Designing a minibinder for methylated-DNA--protein-cysteine methyltransferase

The target is a bacterial methylated-DNA--protein-cysteine methyltransferase.

Target sequence: MNECLASLYHRTPVGWLRLEADARGLRRVAFAEGPGPDRPGEEAADALLRRAACELDEYFAGRRRDFTVPLSLEGQGTDFQRRVWQALRAIPYAHTQSYAELAAAVGCPRGARAVGQANHHNPLAIVIPCHRVVNAGGGLGGYAGGLAVKRQLLALEAAHRE

Starting binder: SLTDEAKEKLRELYEYMRENGIDPEEDQDAMHEALTSRLDEELYKVLNEEPELWVEVEDELDRLNQ

Here is the predicted structure of the unmutated complex.
Amino acid sequence: MNECLASLYHRTPVGWLRLEADARGLRRVAFAEGPGPDRPGEEAADALLRRAACELDEYFAGRRRDFTVPLSLEGQGTDFQRRVWQALRAIPYAHTQSYAELAAAVGCPRGARAVGQANHHNPLAIVIPCHRVVNAGGGLGGYAGGLAVKRQLLALEAAHRE
Amino acid sequence: SLTDEAKEKLRELYEYMRENGIDPEEDQDAMHEALTSRLDEELYKVLNEEPELWVEVEDELDRLNQ
């Protein structure tokens, strides 16, 4: 019996999310077209999934700005992608950066397109806030979950800015 | 460094994007689609691992567009 990886489908205002966790933390948050079967794992992983789902509910209700669920990113992404994902976590709630600003923050100031690609490979949508990266001119740029979802997330955060 | 062959493939990709009205600085989704559908899988992986190579090609393209 494989007790390391668990998953569940969670309904949110932006649609279905598929969440995956191991005993150490949340490994994936992905947009799904609809529900599918949940996959129980060991108790620690199941508990982390329930915690992540609860924190997402609080986020969509405007009550949570920062996620506290542990993340399990080991073995995911290239070194560059992991640097970008860490820099994304530093972008404050209801604030944005441009792709060029993010590129500079990770030490690759002319790498706006490279950070855009790293954002598309983000394993933890919303929790790692790649939706907070936009074009300098005000356009949304891109989003793996689609621009309609990106717009909704940004609007939600703007409405709850303090 | 990128090989001359890899640089040429990236130039061809950028030309394709320009000819089709894709602005890689403004439309990251279209950029992503072009890279994943038209670039060698091996080259795309290398670019994701070593982003300095990616910048090197963009510098070359900027010089050629003068």
């Amino acid at each position: 019996m494989n007790e390391c990886l668990a998953s569940l489908y969670h309904r949110t205002p932006v649609g279905w999310l598929r969440l995956e966790a191991d005993a150490r933390g949340l490994r994936r948050v992905a947009f799904a077209e609809g529900p599918g079967p949940d996959r129980p794992g060991e108790e620690a992983a199941d508990a982390l999934l329930r915690r992540a789902a609860c924190e997402l509910d609080e986020y969509f209700a405007g009550r949570r700005r920062d996620f506290t669920v542990p993340l399990s990113l080991e073995g995911q992404g290239t070194d560059f992608q992991r640097r970008v994902w860490q820099a994304l976590r530093a972008i404050p709630y209801a604030h944005t950066q441009s792709y060029a600003e993010l590129a500079a923050a990770v030490g690759c100031p002319r790498g706006a397109r490279a950070v855009g690609q790293a954002n598309h490979h983000n394993p933890l949508a919303i929790v790692i806030p790649c939706h907070r990266v936009v074009n300098a001119g005000g356009g949304l740029g891109g989003y793996a979950g689609g621009l309609a979802v990106k717009r909704q997330l940004l609007a939600l955060e703007a409405a709850h800015r303090e | 460094s990128l090989t001359d062959e890899a640089k040429e493939k990236l130039r061809e990709l950028y030309e394709y994007m320009r000819e089709n009205g894709i602005d890689p600085e403004e439309d990251q989704d279209a950029m992503h689609e072009a890279l994943t559908s038209r670039l060698d899988e091996e080259l795309y992986k290398v670019l994701n691992e070593e982003p300095e190579l990616w910048v090197e090609v963009e510098d070359e393209l900027d010089r050629l567009n003068q």

All structures here, and all judgments of how a change affects binding, are computed rather than measured.

What happens if the binder takes Q28→R and M31→I, both in its second helix? It is predicted to bind far worse. Q28 originally lies against the target's Y99 and G141, with a backbone hydrogen bond to G141, while M31 rests on the target's R113. The variant cannot be placed reliably, and neither change can be blamed alone.

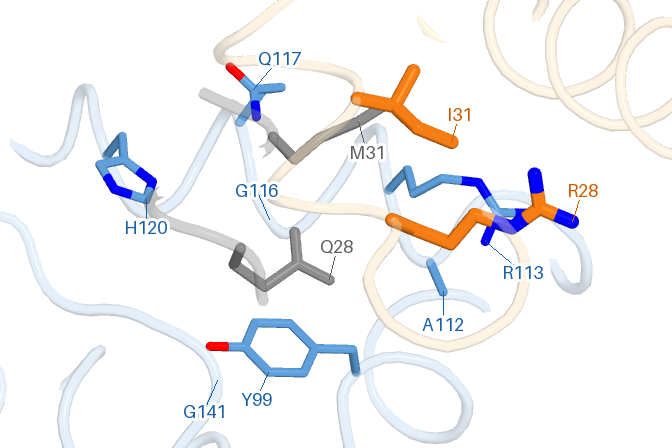
Q28→R and M31→I overlaid on the earlier pose near target Y99, R113 and G141, with old side chains gray, new ones orange and target residues blue. Each close-up shows one of several predicted models, with close polar atoms joined by dashes; the text counts only contacts that most of the models share.

What about Y44→E, in the starting binder's third helix? Predicted binding is much worse. The tyrosine hydrogen-bonds to the target's Q117 and H121, whereas the shorter glutamate only grazes H121. Losing those bonds may be costly in this setting.

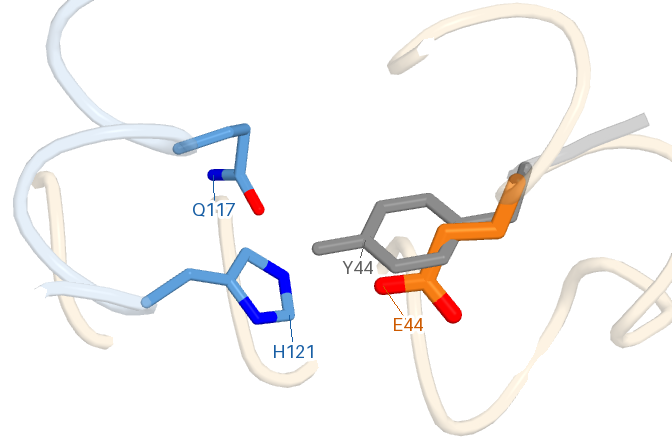
Y44→E beside target Q117 and H121.

And if the starting binder takes M31→I and Y44→E together? The pair is predicted to bind better, and becomes the best design so far. Isoleucine keeps methionine's contact with target R113, and E44 still only grazes target H121. The binder's P51 gains contact with target C108, while its P24 leaves R113. Adding I31 thus turns an unfavorable change into a favorable combination, though the contacts do not clearly say why.

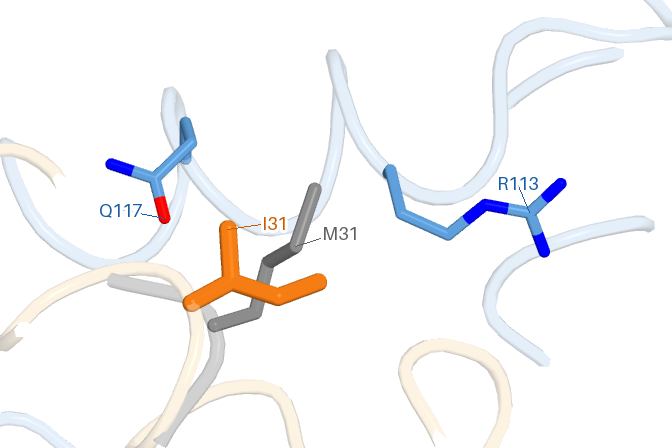
M31→I beside target R113 and Q117.

Building on that design, how do Q28→R and I31→F fare? The model has them binding far worse. R28 keeps glutamine's contacts and adds a hydrogen bond to target N135, and F31 still meets target R113. The hydrogen bond to target H120 passes from the binder's D29 to its H32. The bulky ring may shift the helix, but this round cannot separate the two changes.

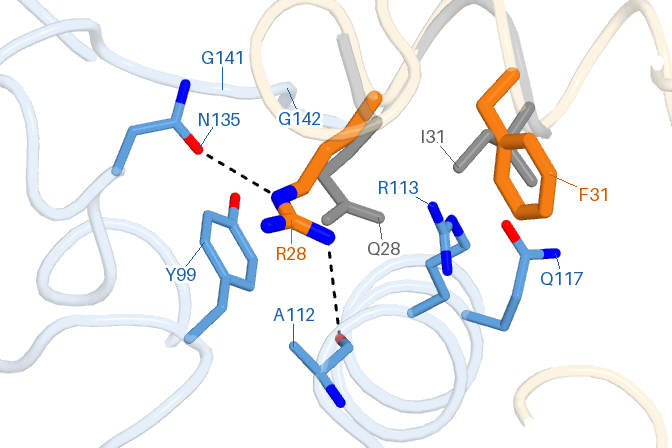
Q28→R and I31→F near target Y99, R113, N135 and G141.

What follows from H32→N in the binder's second helix and W54→M in its fourth? Much worse binding is predicted, with no dependable arrangement of the complex. Beforehand, H32 hydrogen-bonds to target Q117 and leans on H120, while W54 covers target R113, A114 and Q117. Smaller side chains probably cover this helical surface less well than the two rings.

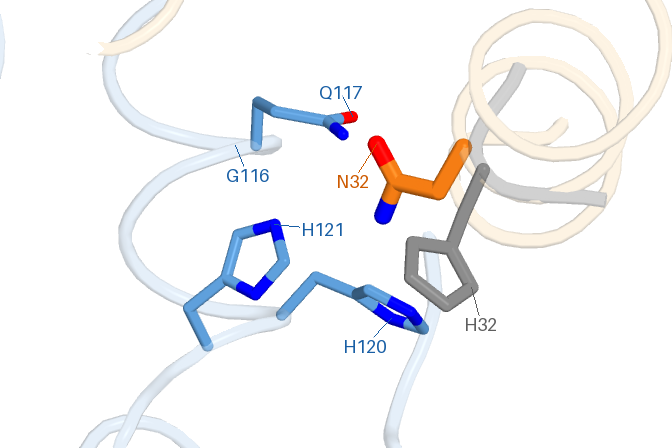
H32→N near target Q117, H120 and H121.

How does the binder respond to E26→I, in the loop before its second helix, with E44→D? It is expected to bind far worse, and its position becomes uncertain. Isoleucine cannot reproduce the side-chain hydrogen bond from E26 to target N135. Aspartate shortens a residue that scarcely reaches the target, but it could contribute too.

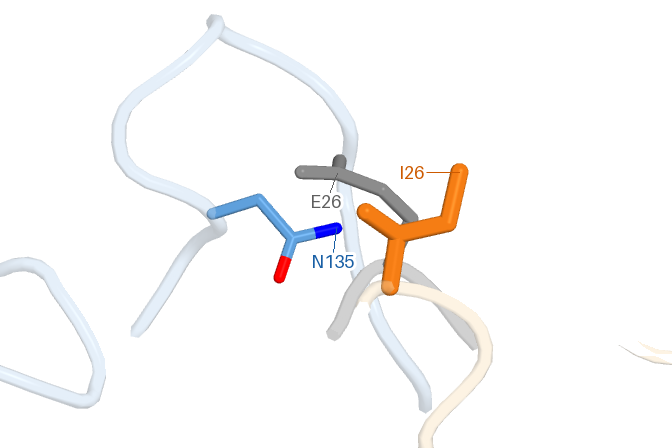
E26→I beside target N135.

What of E25→L and D27→S in the same loop? This variant is predicted to bind far worse and has no trustworthy placement. E25 only brushes target R113 and N135, and D27 hardly meets target G141, so direct contacts explain little. Removing two negative charges near an arginine may matter, as may the loop's shape.

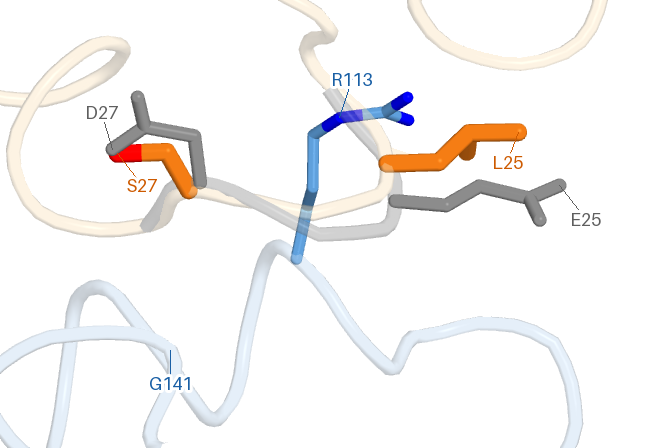
E25→L and D27→S near target R113 and G141.

Where do D29→Y in the binder's second helix and N48→K in its third lead? They lead to far worse predicted binding, without a reliable pose. D29 fits against target G142 and hydrogen-bonds to H120 and the Y143 backbone, an arrangement a large tyrosine is unlikely to preserve. N48 bonds to target T78 through its backbone, which lysine could in principle retain, although neither change is tested alone.

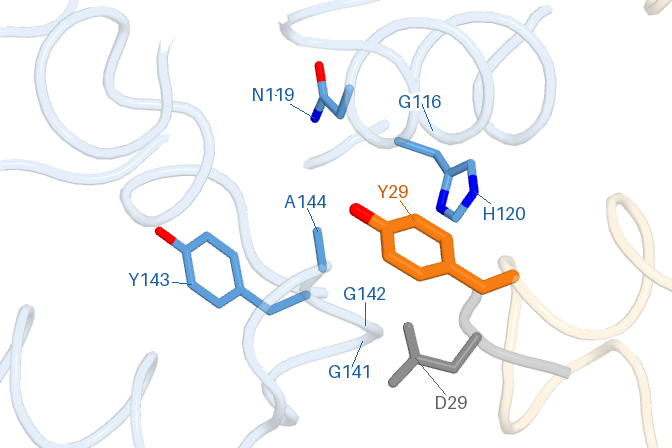
D29→Y near target H120, G142 and Y143.

What does Q28→R do by itself to the best design so far? The binder is predicted to bind much worse. Glutamine's fit against target Y99 and G141 gives way to an uncertain pose. A longer, positive side chain might be awkward near target R113 in this version of the binder, but there are no dependable new contacts to check.

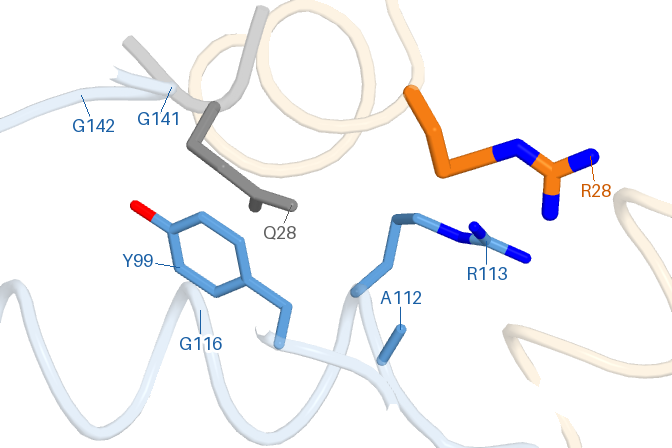
Q28→R overlaid on the earlier pose near target Y99, R113 and G141.

How does the binder's loop take E25→D and E26→H? Binding is computed to be far worse. D25 forms a salt bridge with target R113, and the binder's P24 gains a backbone hydrogen bond to it. H26 keeps its packing and backbone bond with target N135 but loses glutamate's side-chain bond. That loss, or the lost negative charge, may outweigh the gains.

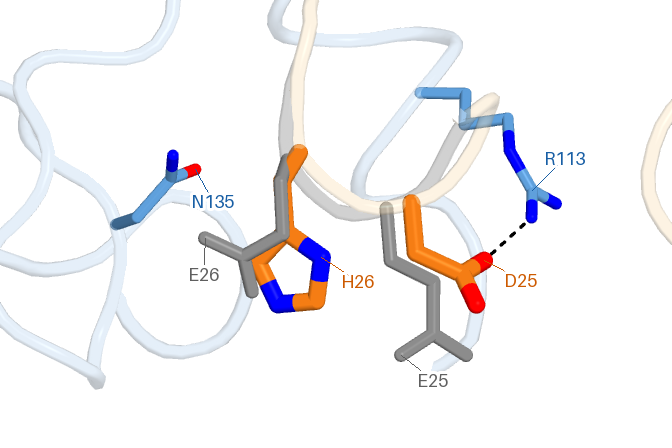
E25→D and E26→H beside target R113 and N135.

What if the binder's second helix receives Q28→G and H32→S? The prediction is far worse binding, with no settled placement. Glycine removes the side chain beside target Y99 and G141, and serine removes the ring against target H120. Both also favor helices less, so packing and helix stability may suffer together.

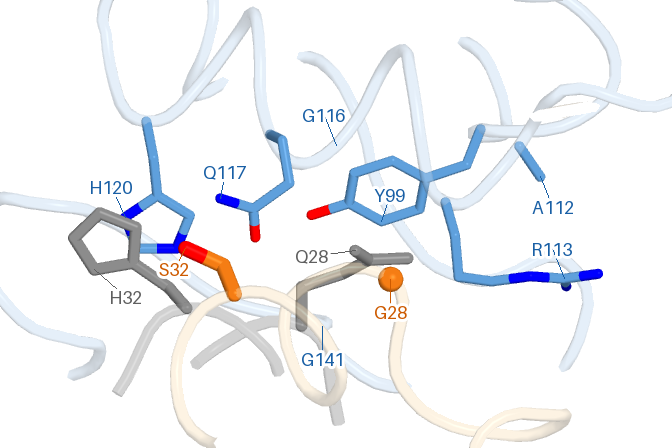
Q28→G and H32→S overlaid on the earlier pose near target Y99, Q117, H120 and G141.

And Q28→R paired with L64→E, in the binder's fourth helix? This combination is predicted to bind better, and both changes carry forward. R28 retains the contacts with target Y99 and G141 and adds a hydrogen bond to N135. The binder's H32 gains a bond to target H120, its P24 returns to target R113, and its backbone bond to N135 moves from E26 to E25. Since R28 alone fares poorly, E64 makes the difference despite having no lasting target contact. Perhaps it offsets the added positive charge.

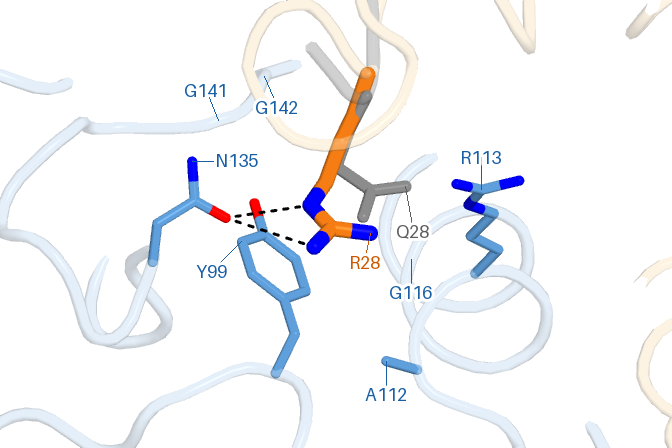
Q28→R near target Y99, N135 and G141.

From this new design, what comes of R28→F and E44→Y? Modelled binding is worse. F28 spreads across target Y99, A112, R113, G116 and G141, and Y44 hydrogen-bonds to target H121, which glutamate hardly reaches. However, the bonds from binder R28 and E25 to target N135 disappear, as does P24's contact with target R113. Broader packing may not repay those losses.

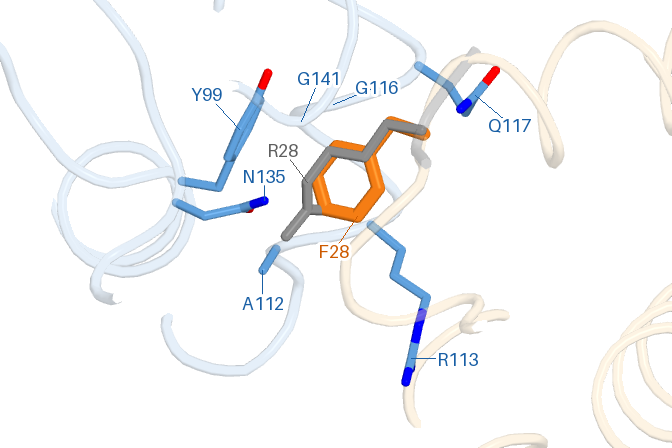
R28→F near target Y99, R113, N135 and G141.

How about R28→P with H32→S? The binder is expected to bind far worse. Proline still touches target G141 but loses Y99 and the bonds to N135 and G141; it has no backbone amide hydrogen to donate. S32 keeps a bond to target Q117 but loses the one to H120, and the binder's L35 comes away from Q117.

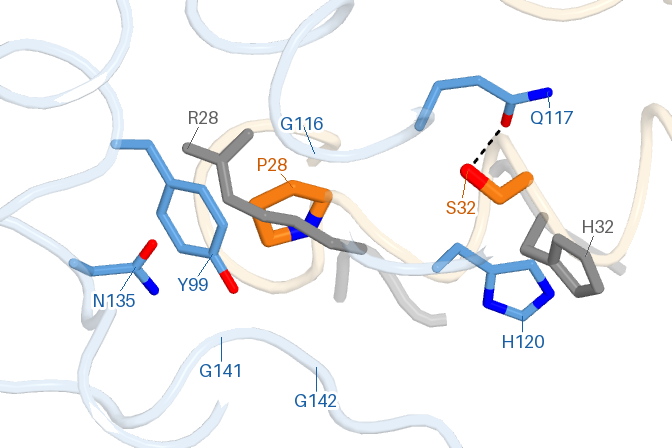
R28→P and H32→S near target Y99, Q117, H120 and G141.

What do D27→H in the binder's loop and W54→I in its fourth helix bring? Predicted binding is much worse, and the pose is unreliable. D27 only skims target G141, whereas W54 spans target R113, A114 and Q117. Losing the broad ring is the likelier cause, though it is not isolated here.

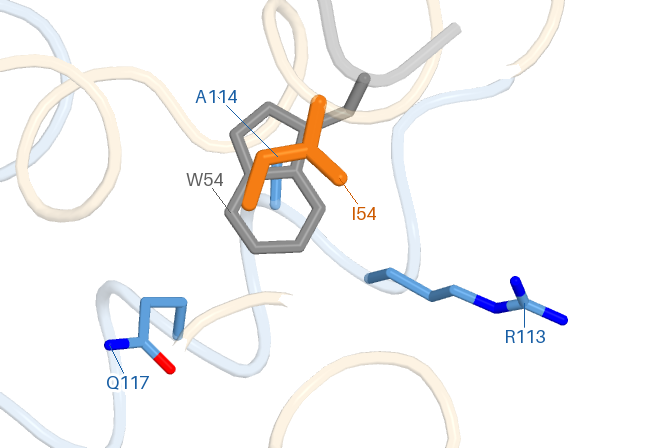
W54→I overlaid on the earlier pose near target R113, A114 and Q117.

What is the effect of E50→S, in the loop between the binder's third and fourth helices? It is predicted to bind better, and the change stays. Neither residue holds a steady contact with the target, yet the binder's R28 gains a hydrogen bond to the backbone of target A112. The benefit appears indirect, perhaps through loop geometry or charge.

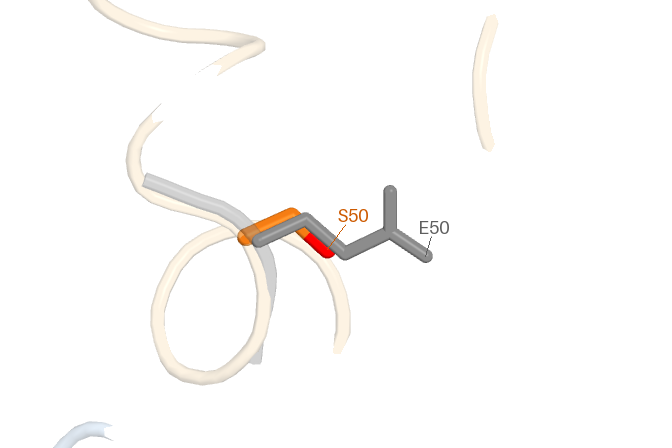
E50→S, with no target residue near enough to be drawn.

What happens with L35→H in the binder's second helix? The variant is predicted to bind worse, so leucine remains. Both side chains rest against target Q117, but the more polar histidine may seat differently. The binder's R28 loses its bond to target A112, and its E26 replaces E25 in bonding to target N135.

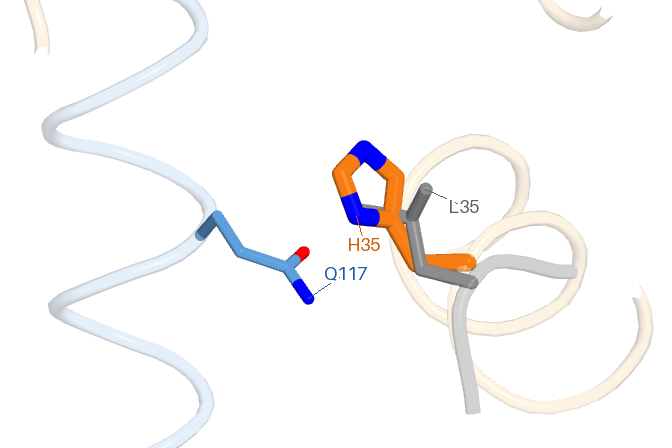
L35→H beside target Q117.

The best design overall carries Q28→R, M31→I, Y44→E, E50→S and L64→E. It is predicted to bind far better than the start, with a confidently modelled interface.

Final binder: SLTDEAKEKLRELYEYMRENGIDPEEDRDAIHEALTSRLDEELEKVLNESPELWVEVEDELDRENQ

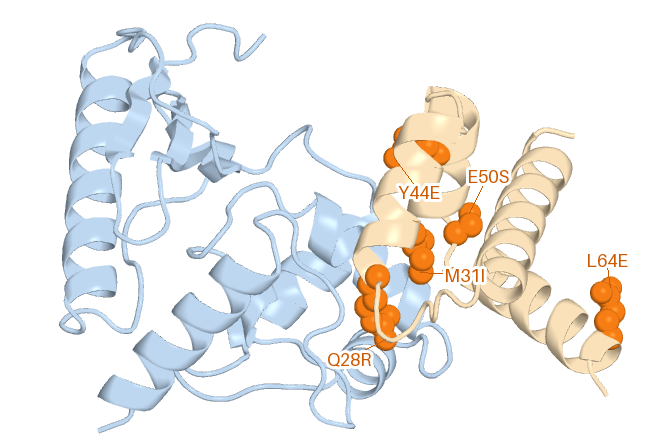
The final complex, with the target pale blue, the binder pale orange and side chains that differ from the start as orange spheres.

What, then, does this target want? The predictions favor a binder whose second helix supplies well-placed polar groups: R28 reaching target A112, N135 and G141 while lying on Y99, a small acidic D29 for target H120 and the Y143 backbone, and the H32 ring for target Q117 and H120. They favor nonpolar I31, L35 and a broad W54 over the target's R113 to Q117 stretch. Acidic E25, E58 and D59 pair with target R113 and R110, and P51 meets target F80 and C108, although binder positions 51, 58 and 59 are untested.

The predictions disfavor histidine at binder position 35 and, judging from paired changes, smaller residues at 32 and 54, glycine or proline at 28, aromatic rings at 28, 29 or 31, and loss of acidic residues from 25 to 27. They also favor keeping changes with their partners: E44 succeeds alongside I31, and R28 alongside E64, though each is predicted to bind far worse alone.